Q: Here are the two sequences.

The target, a DUF4143 domain-containing protein from Segatella copri: MNPIDLNGLIVGLSIWENQRFSQLPDYALPFFSQGGWEGWLQVELAMFFTGYGYDVVREQNPYDNHLRADLIFNKQISGSTEIVAEIKCESIYRKKDDFFKLIQADEKKLASLDGRQNGIMLVAVAEPILEETLRSHGYQTVPSTQNNIRIMYKLVK

The starting design, a 93-residue minibinder: MDDFRLFDKDGDRFISLTSLTDLFLVFMLQNADRGYEDEDEFARAMKRYVFKSIGNVSDSKANKLLDDYIREYAKLFFRNKDRLRSYFRFARR

Predicted starting complex, target first:
């Protein structure tokens, strides 16, 4: 299995958006604005990166407090730096303030990681106003050729 | 490349993620009107269909990830089945 670094992860996310998201049929677009798709995004990314030969595990604990992370890269590669990713997806069923609180909670989890691990927060957004707000909070946008859903990221650790 | 490995290295078999999600769509079109009671029942039925179609998956890591993948798609399809039925009834003319 191949180790991945942070730059490779961001490039891989961009490729996934261009290859997978741009090919989603029109009937699938409403699924993502109504919420309940965080689990879907986790498994899509896990399948995608695994298909490229990278090491990815889901729902395992990299923290000292028994909490689980959504994705961990390189966990099974001795001598490689683990990348711990937490994911949040926009939902029309959640107030914006509550959504930001959930994001901040995940940032706090990532900040608690061991100094030998990298932590990245991933947020999938559909609304341009939310994207702009996240950018003002230090998030960057994964480069993409489609404009329906944007993945934004912040390196926490 | 989006190919997902189904078997151990010596008996390698691959499926593209597009082909895999096409199987999910076929299942949904054939079975969405069946009056499944809940998500779990629908997900189990979809899983049976997919594994019948692609055969045994001997690699435990691949099998677990594929099982999770099927379950998440089944969840999305089940929660959106009425919208999907309307779309497909119109589009498949």
């Amino acid at each position: 299995m191949n180790p991945i670094d942070l730059n490779g992860l961001i490039v891989g996310l961009s490729i996934w958006e261009n290859q997978r998201f741009s090919q989603l049929p029109d009937y699938a677009l409403p699924f993502f604005s109504q919420g309940g798709w965080e689990g879907w995004l986790q498994v899509e990314l896990a399948m995608f990166f695994t298909g490229y030969g990278y090491d990815v595990v889901r729902e395992q604990n990299p923290y000292d407090n028994h909490l689980r992370a959504d994705l961990i890269f390189n966990k099974q590669i001795s001598g490689s730096t683990e990348i711990v990713a937490e994911i949040k997806c926009e939902s029309i069923y959640r107030k914006k303030d509550d959504f930001f609180k959930l994001i901040q909670a995940d940032e706090k989890k990532l900040a608690s990681l061991d100094g030998r691990q990298n932590g990245i927060m991933l947020v999938a957004v559909a609304e341009p106003i939310l994207e702009e707000t996240l950018r003002s909070h230090g998030y960057q946008t994964v480069p993409s050729t489609q404009n329906n859903i944007r993945i934004m990221y912040k390196l926490v650790k | 490349m989006d190919d997902f490995r189904l078997f151990d290295k010596d008996g390698d078999r691959f499926i593209s993620l597009t082909s895999l999600t096409d199987l999910f769509l076929v299942f949904m079109l054939q079975n969405a009107d069946r009056g499944y009671e809940d998500e779990d029942e629908f997900a189990r039925a979809m899983k049976r269909y997919v594994f019948k179609s692609i055969g045994n998956v001997s690699d435990s890591k691949a099998n677990k990830l594929l099982d999770d993948y099927i379950r998440e798609y089944a969840k999305l399809f089940f929660r959106n089945k009425d919208r999907l039925r309307s779309y497909f009834r119109f589009a498949r003319r």

What is the site like?

A: It is largely helical, with nonpolar surface from target Tyr27, Phe31, Trp40, Val43 and Met47, and charges at Arg20, Glu44 and Arg58. The binder meets it mostly through its third helix. All structures and binding effects here are computed, not measured.

Q: I'm tempted to drop D68Y from the panel. Would that mean missing a better binder?

A: No, predicted binding declines sharply. Binder Asp68, in the third helix, forms a salt bridge with target Arg58. Tyrosine is bulky and uncharged, so it cannot supply that pairing, and no reliable pose emerges.

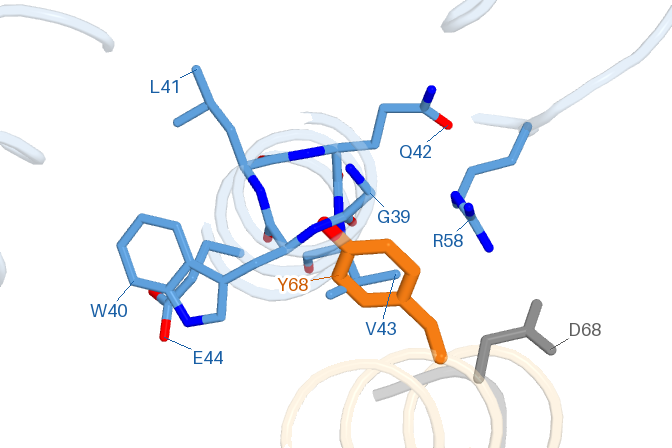
D68Y overlaid on the earlier pose near target Val43 and Arg58, with the old side chain gray, the new one orange and target residues blue. In every panel, a dashed line is a polar contact in that particular model; a bond that most other predictions lack is treated as absent in the text.

Q: Is L25F+L65Q+Y69M expected to be affinity-enhancing or affinity-reducing?

A: Strongly reducing, with no dependable pose predicted. In the starting binder, first-helix Leu25 grazes target Tyr27, Leu65 rests against target Ala46, Met47 and Thr50, and Tyr69 hydrogen-bonds to target Arg20 and Glu44. Glutamine adds polarity and methionine lacks the hydroxyl, but the blame cannot be divided.

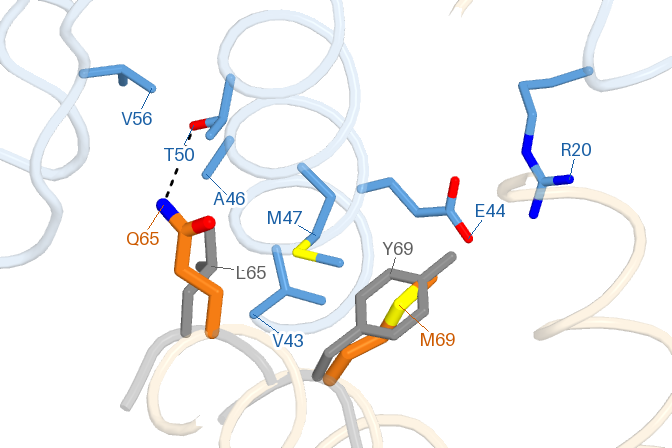
Y69M and L65Q near target Arg20, Glu44 and Met47.

Q: Can you tell me whether R83K damages the interface?

A: Yes, binding is predicted to suffer. Binder Arg83, late in the third helix, hydrogen-bonds to target Gln34. Lysine keeps the charge but reaches target Pro30 and Ser33 instead, apparently a poorer arrangement.

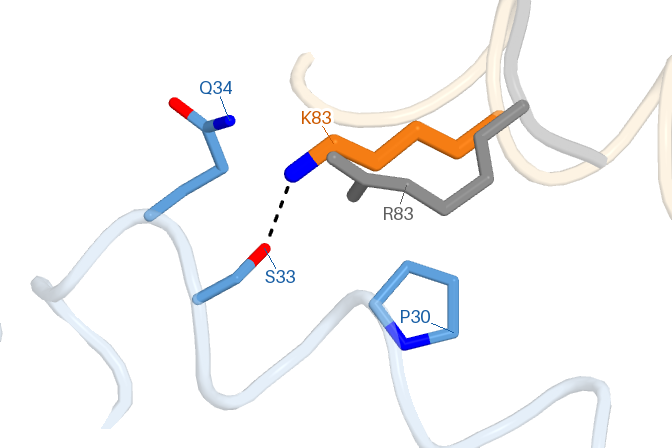
R83K near target Pro30, Ser33 and Gln34.

Q: Does L76A bind less well than the working design, still the starting sequence?

A: Yes, less well in the prediction. Binder Leu76 lies against target Trp40, whereas alanine touches target Phe31 instead. A lone methyl group probably leaves this aromatic surface underfilled.

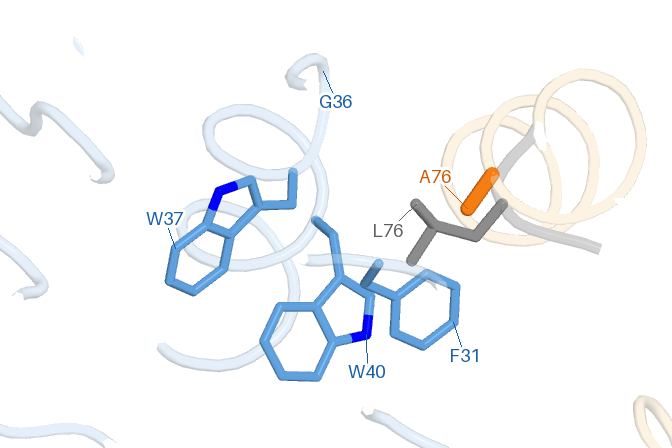
L76A near target Phe31 and Trp40.

Q: If we make L65Q+Y73F, do we lose affinity?

A: Yes, predicted affinity falls steeply, and the pose is uncertain. Phenylalanine removes the hydroxyl of binder Tyr73, which hydrogen-bonds to target Arg20, Trp40 and Glu44. Both designs containing L65Q fare badly, which casts suspicion on a polar group beside target Met47 without isolating it.

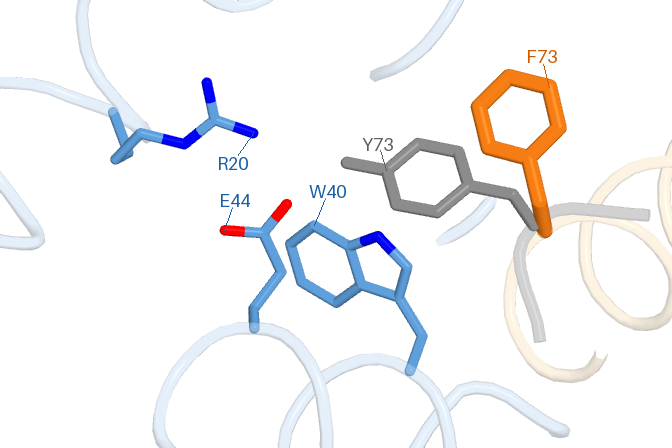
Y73F overlaid on the earlier pose near target Arg20, Trp40 and Glu44.

Q: Would R83E hurt how this binder sticks to the target?

A: No, it is predicted to help, and it enters the working design. Glutamate gives up the hydrogen bond to target Gln34, while binder Leu76 gains contact with target Phe31. With lysine faring worse, positive charge may be unwelcome here, though the contacts offer no clear explanation.

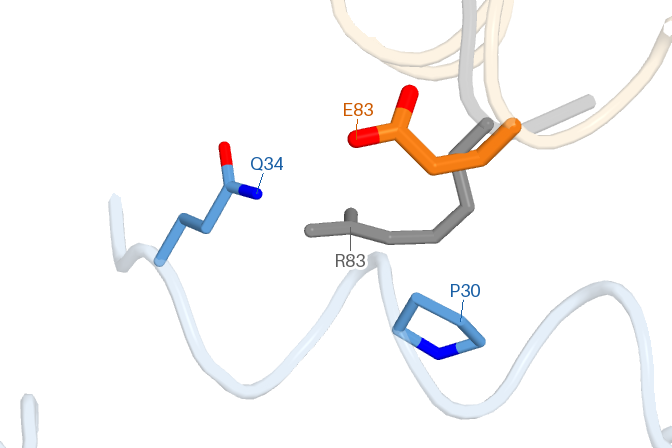
R83E near target Pro30 and Gln34.

Q: Would skipping D2K+T18D mean missing a better binder?

A: Yes, the pair is predicted to bind better, and both are carried forward. In the binder's opening loop, Lys2 leans on target Tyr52, which aspartate only brushed. In its first helix, Asp18 forms a salt bridge with target Arg20, which threonine hardly reached. Either or both could account for the gain.

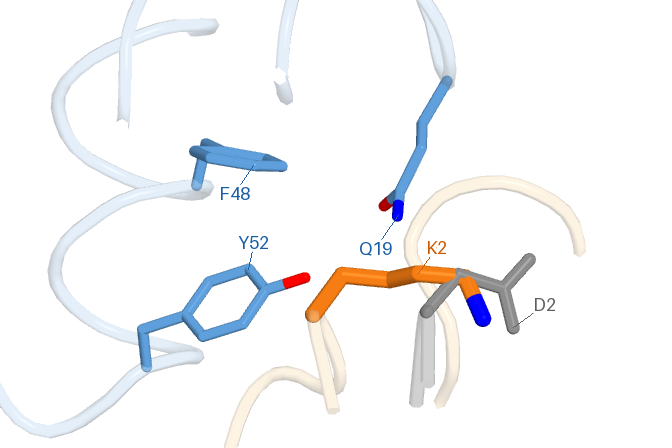
D2K near target Gln19, Phe48 and Tyr52.

Q: Is L25F+A32Y+F42Y expected to enhance or reduce affinity?

A: It is expected to enhance it, so all three join the working design. Binder Phe25 spreads over target Leu24, Pro25 and Tyr27, where leucine met only Tyr27. Binder positions 32, in a loop, and 42, in the second helix, make no lasting target contact before or after. The broader ring is the plausible cause, but it is not tested alone.

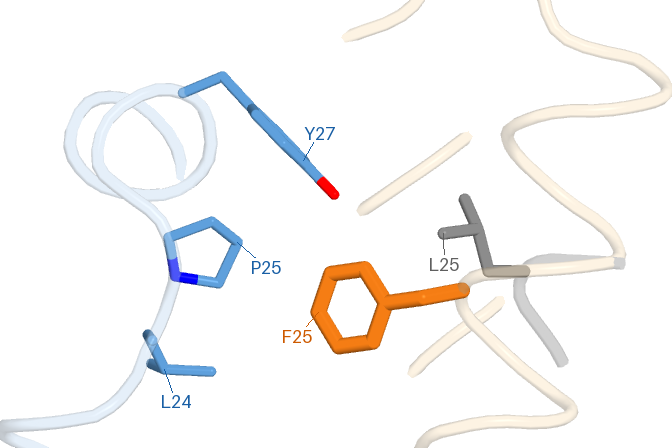
L25F near target Leu24, Pro25 and Tyr27.

Q: Does L17E+M28I+L76W damage the interface?

A: Yes, predicted binding suffers severely, with no trustworthy pose. Binder Leu17 covers target Arg20, Met47 and Phe48, Met28 touches target Tyr27, and Leu76 now nestles among target Phe31, Phe32, Trp37 and Trp40. A charge on nonpolar surface or an oversized ring could be responsible, and branched isoleucine may contribute.

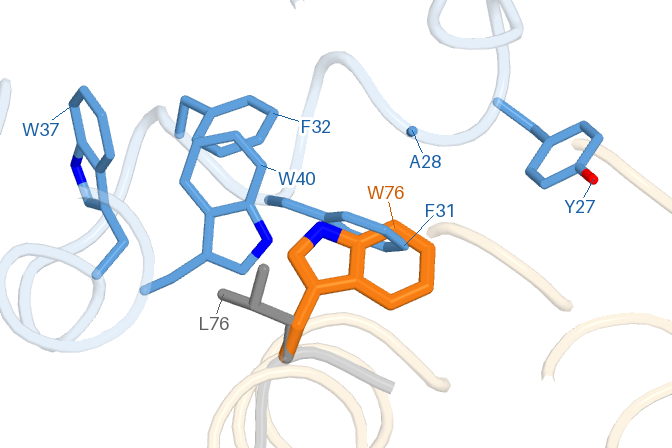
L76W overlaid on the earlier pose near target Phe31, Phe32, Trp37 and Trp40.

Q: Does the D68A variant bind less well than the working design?

A: Yes, it is modelled to bind far less well. Alanine loses the salt bridge and scarcely reaches target Val43 or Arg58. Since both a small and a large uncharged residue fare badly, the negative charge is probably what matters.

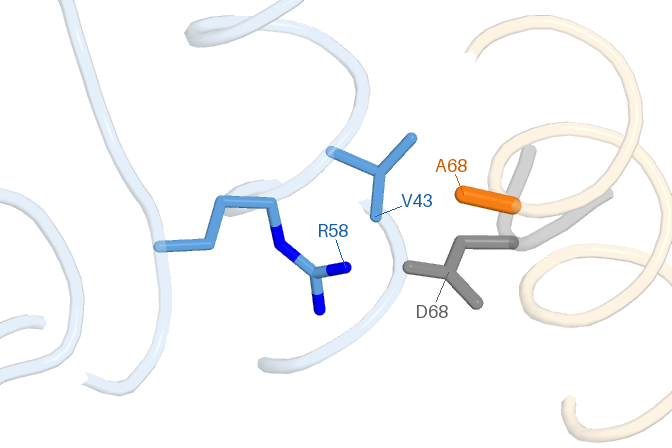
D68A near target Val43 and Arg58.

Q: If we make R5N, do we lose affinity?

A: No, predicted affinity is about the same. Neither residue at this position in the binder's first strand steadily touches the target. The working design keeps arginine.

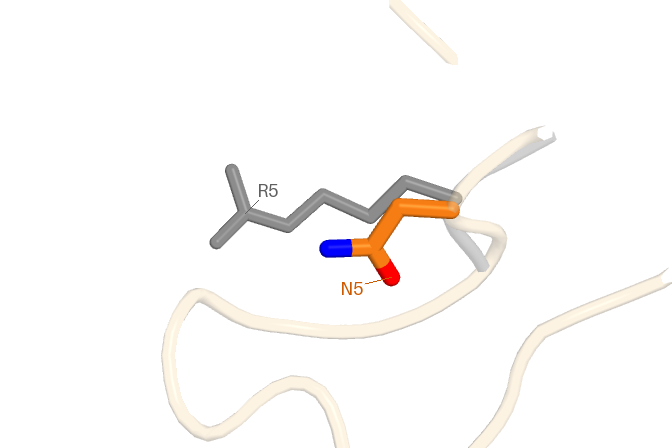
R5N, with no target residue close enough to draw.

Q: Would F77Y hurt how the binder sticks?

A: Yes, it is predicted to hurt. Binder Phe77, in the third helix, sits against target Phe31, and tyrosine nearly loses that contact. The added hydroxyl may fit poorly in these nonpolar surroundings.

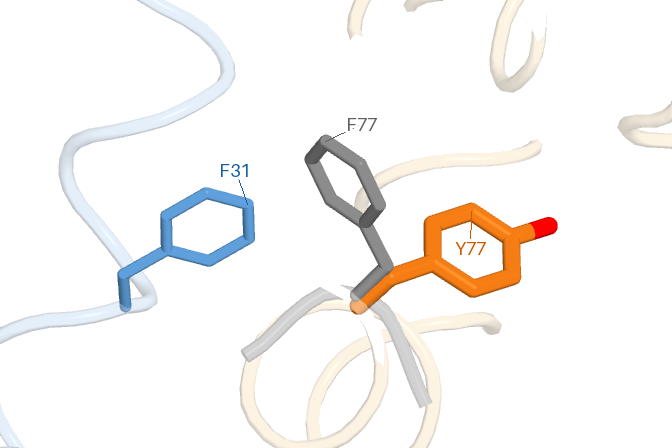
F77Y near target Phe31.

Q: Would leaving out M1L+R5N mean missing a better binder?

A: No, it is predicted to bind about the same, and is not adopted. Binder Leu1 makes a backbone hydrogen bond to target Tyr52, which methionine only skimmed, and Asn5 just reaches target Gly51. These peripheral contacts seem to count for little.

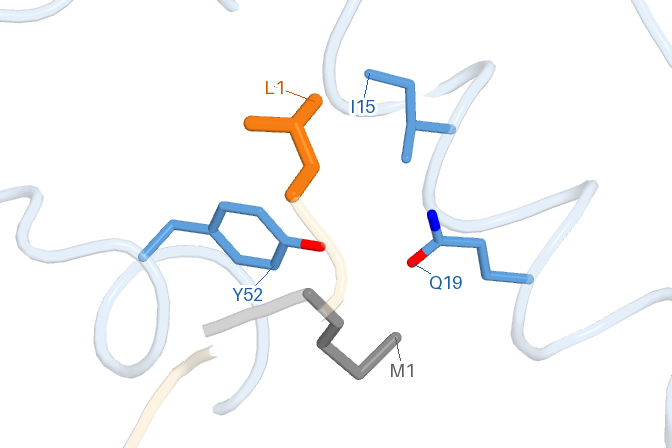
M1L, with the old binder overlaid on the new pose, near target Gln19 and Tyr52.

Q: Is F77L+N80I expected to raise or lower affinity?

A: It is expected to lower it greatly. Binder Leu77 loses the ring's contact with target Phe31, while Ile80 touches Phe31 as asparagine did. That fits a preference for phenylalanine at 77, though isoleucine, a modest helix former, may share the blame.

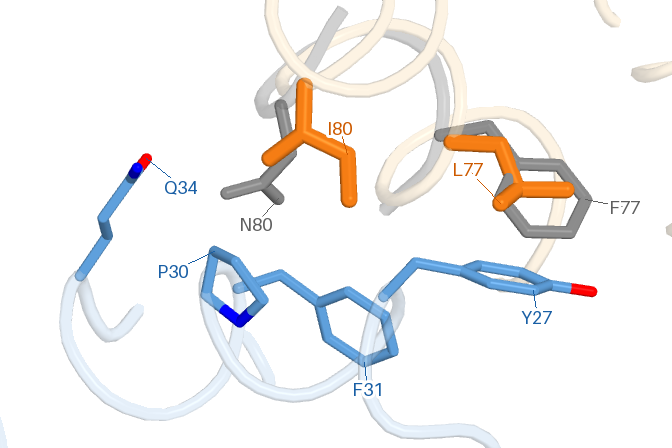
N80I and F77L near target Pro30 and Phe31.

Q: Can you tell me whether M1L+Y73W damages the interface?

A: No, predicted binding holds about level. Binder Leu1, like methionine, only grazes target Tyr52. Binder Trp73 keeps tyrosine's contact with target Trp40 but loses its hydrogen bond to target Glu44. Neither replacement is kept.

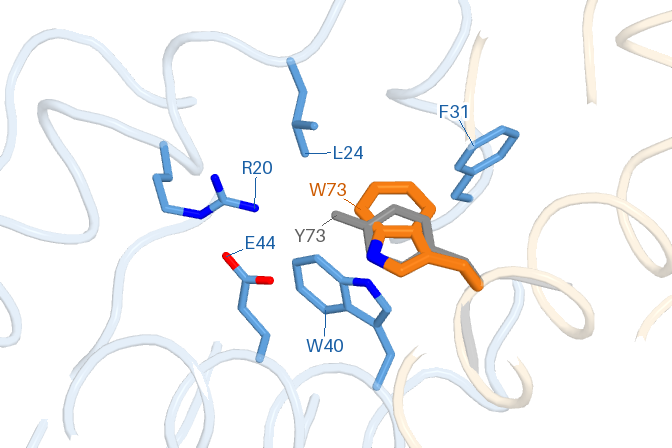
Y73W near target Arg20, Trp40 and Glu44.

Q: Does L29E bind less well than the working design?

A: No, about as well in the prediction. Glutamate in the binder's first helix gains a hydrogen bond to target Tyr27, which leucine hardly touched. Such a bond may merely replace one with water, and leucine stays.

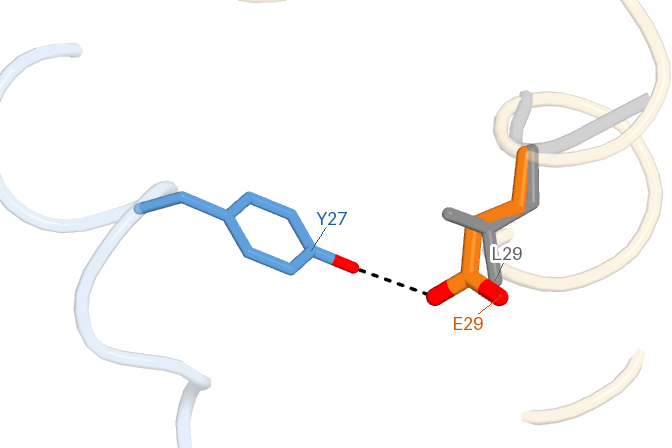
L29E near target Tyr27.

Q: If we make Y73W alone, do we lose affinity?

A: No, predicted affinity is roughly kept, and the working design is unchanged. Contact with target Trp40 again survives without the bond to Glu44. Elsewhere, binder Arg79 gains a hydrogen bond to the target's Gly36 backbone and binder Thr21 loses one to target Arg20. Aromatic packing may matter more here than the hydroxyl.

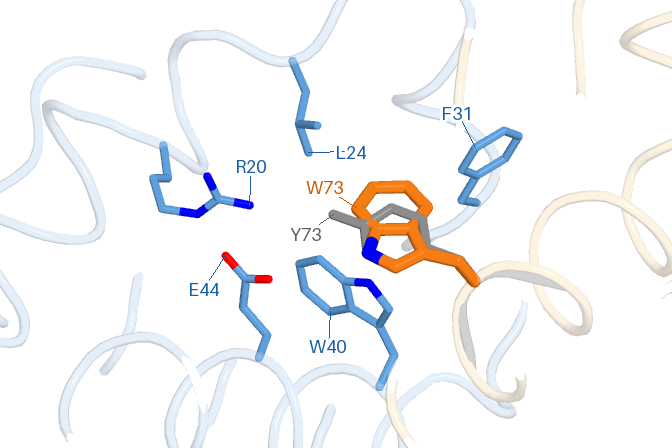
Y73W alone, near target Trp40 and Glu44.

Q: Would L17V+L76F hurt binding?

A: Yes, it is predicted to hurt badly. Binder Val17 no longer reaches target Phe48. Binder Phe76 trades target Trp40 for Ala28, and neighboring Phe77 loses target Phe31. Valine may be too short and phenylalanine too bulky, but their effects are not separated.

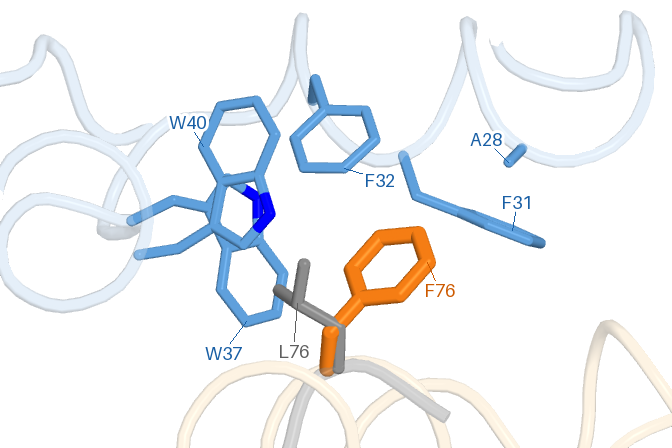
L76F near target Ala28, Phe31, Trp37 and Trp40.

Q: Which design comes out best overall?

A: The one carrying D2K+T18D+L25F+A32Y+F42Y+R83E. It is predicted to bind far better than the start, with a confidently modelled interface.

Its sequence: MKDFRLFDKDGDRFISLDSLTDLFFVFMLQNYDRGYEDEDEYARAMKRYVFKSIGNVSDSKANKLLDDYIREYAKLFFRNKDELRSYFRFARR

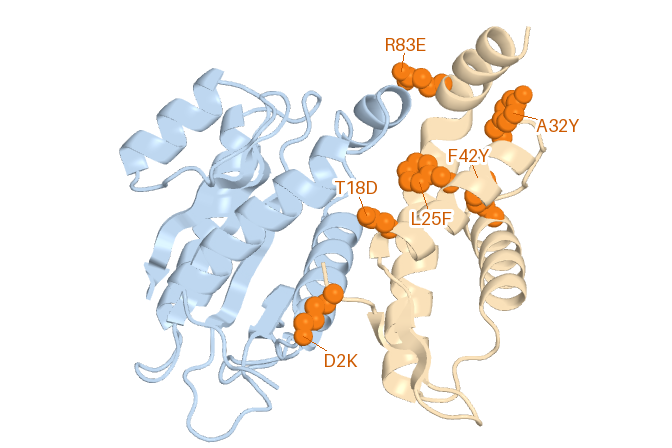
The final complex, with the target pale blue, the binder pale orange and side chains differing from the start as orange spheres.

Q: What does this target want from a binder?

A: The predictions favor a third helix with Asp68 paired to target Arg58, Leu76 fitted among the target's aromatic rings, and Phe77 against target Phe31. Binder position 73 accepts tyrosine or tryptophan against target Trp40, and 83 does better with glutamate than arginine or lysine.

With less certainty, because these change only in combinations, they favor binder Leu17, Leu65 and Tyr69 around target Met47, Asp18 opposite target Arg20, Phe25 beside target Tyr27, and Lys2 on target Tyr52.

They argue against removing the charge at binder position 68, shrinking Leu76 or adding a hydroxyl to Phe77, and more tentatively against large rings at 76 or polar residues at 17 and 65. The replacements tried at binder positions 1, 5 and 29 make little predicted difference, even when they add a hydrogen bond.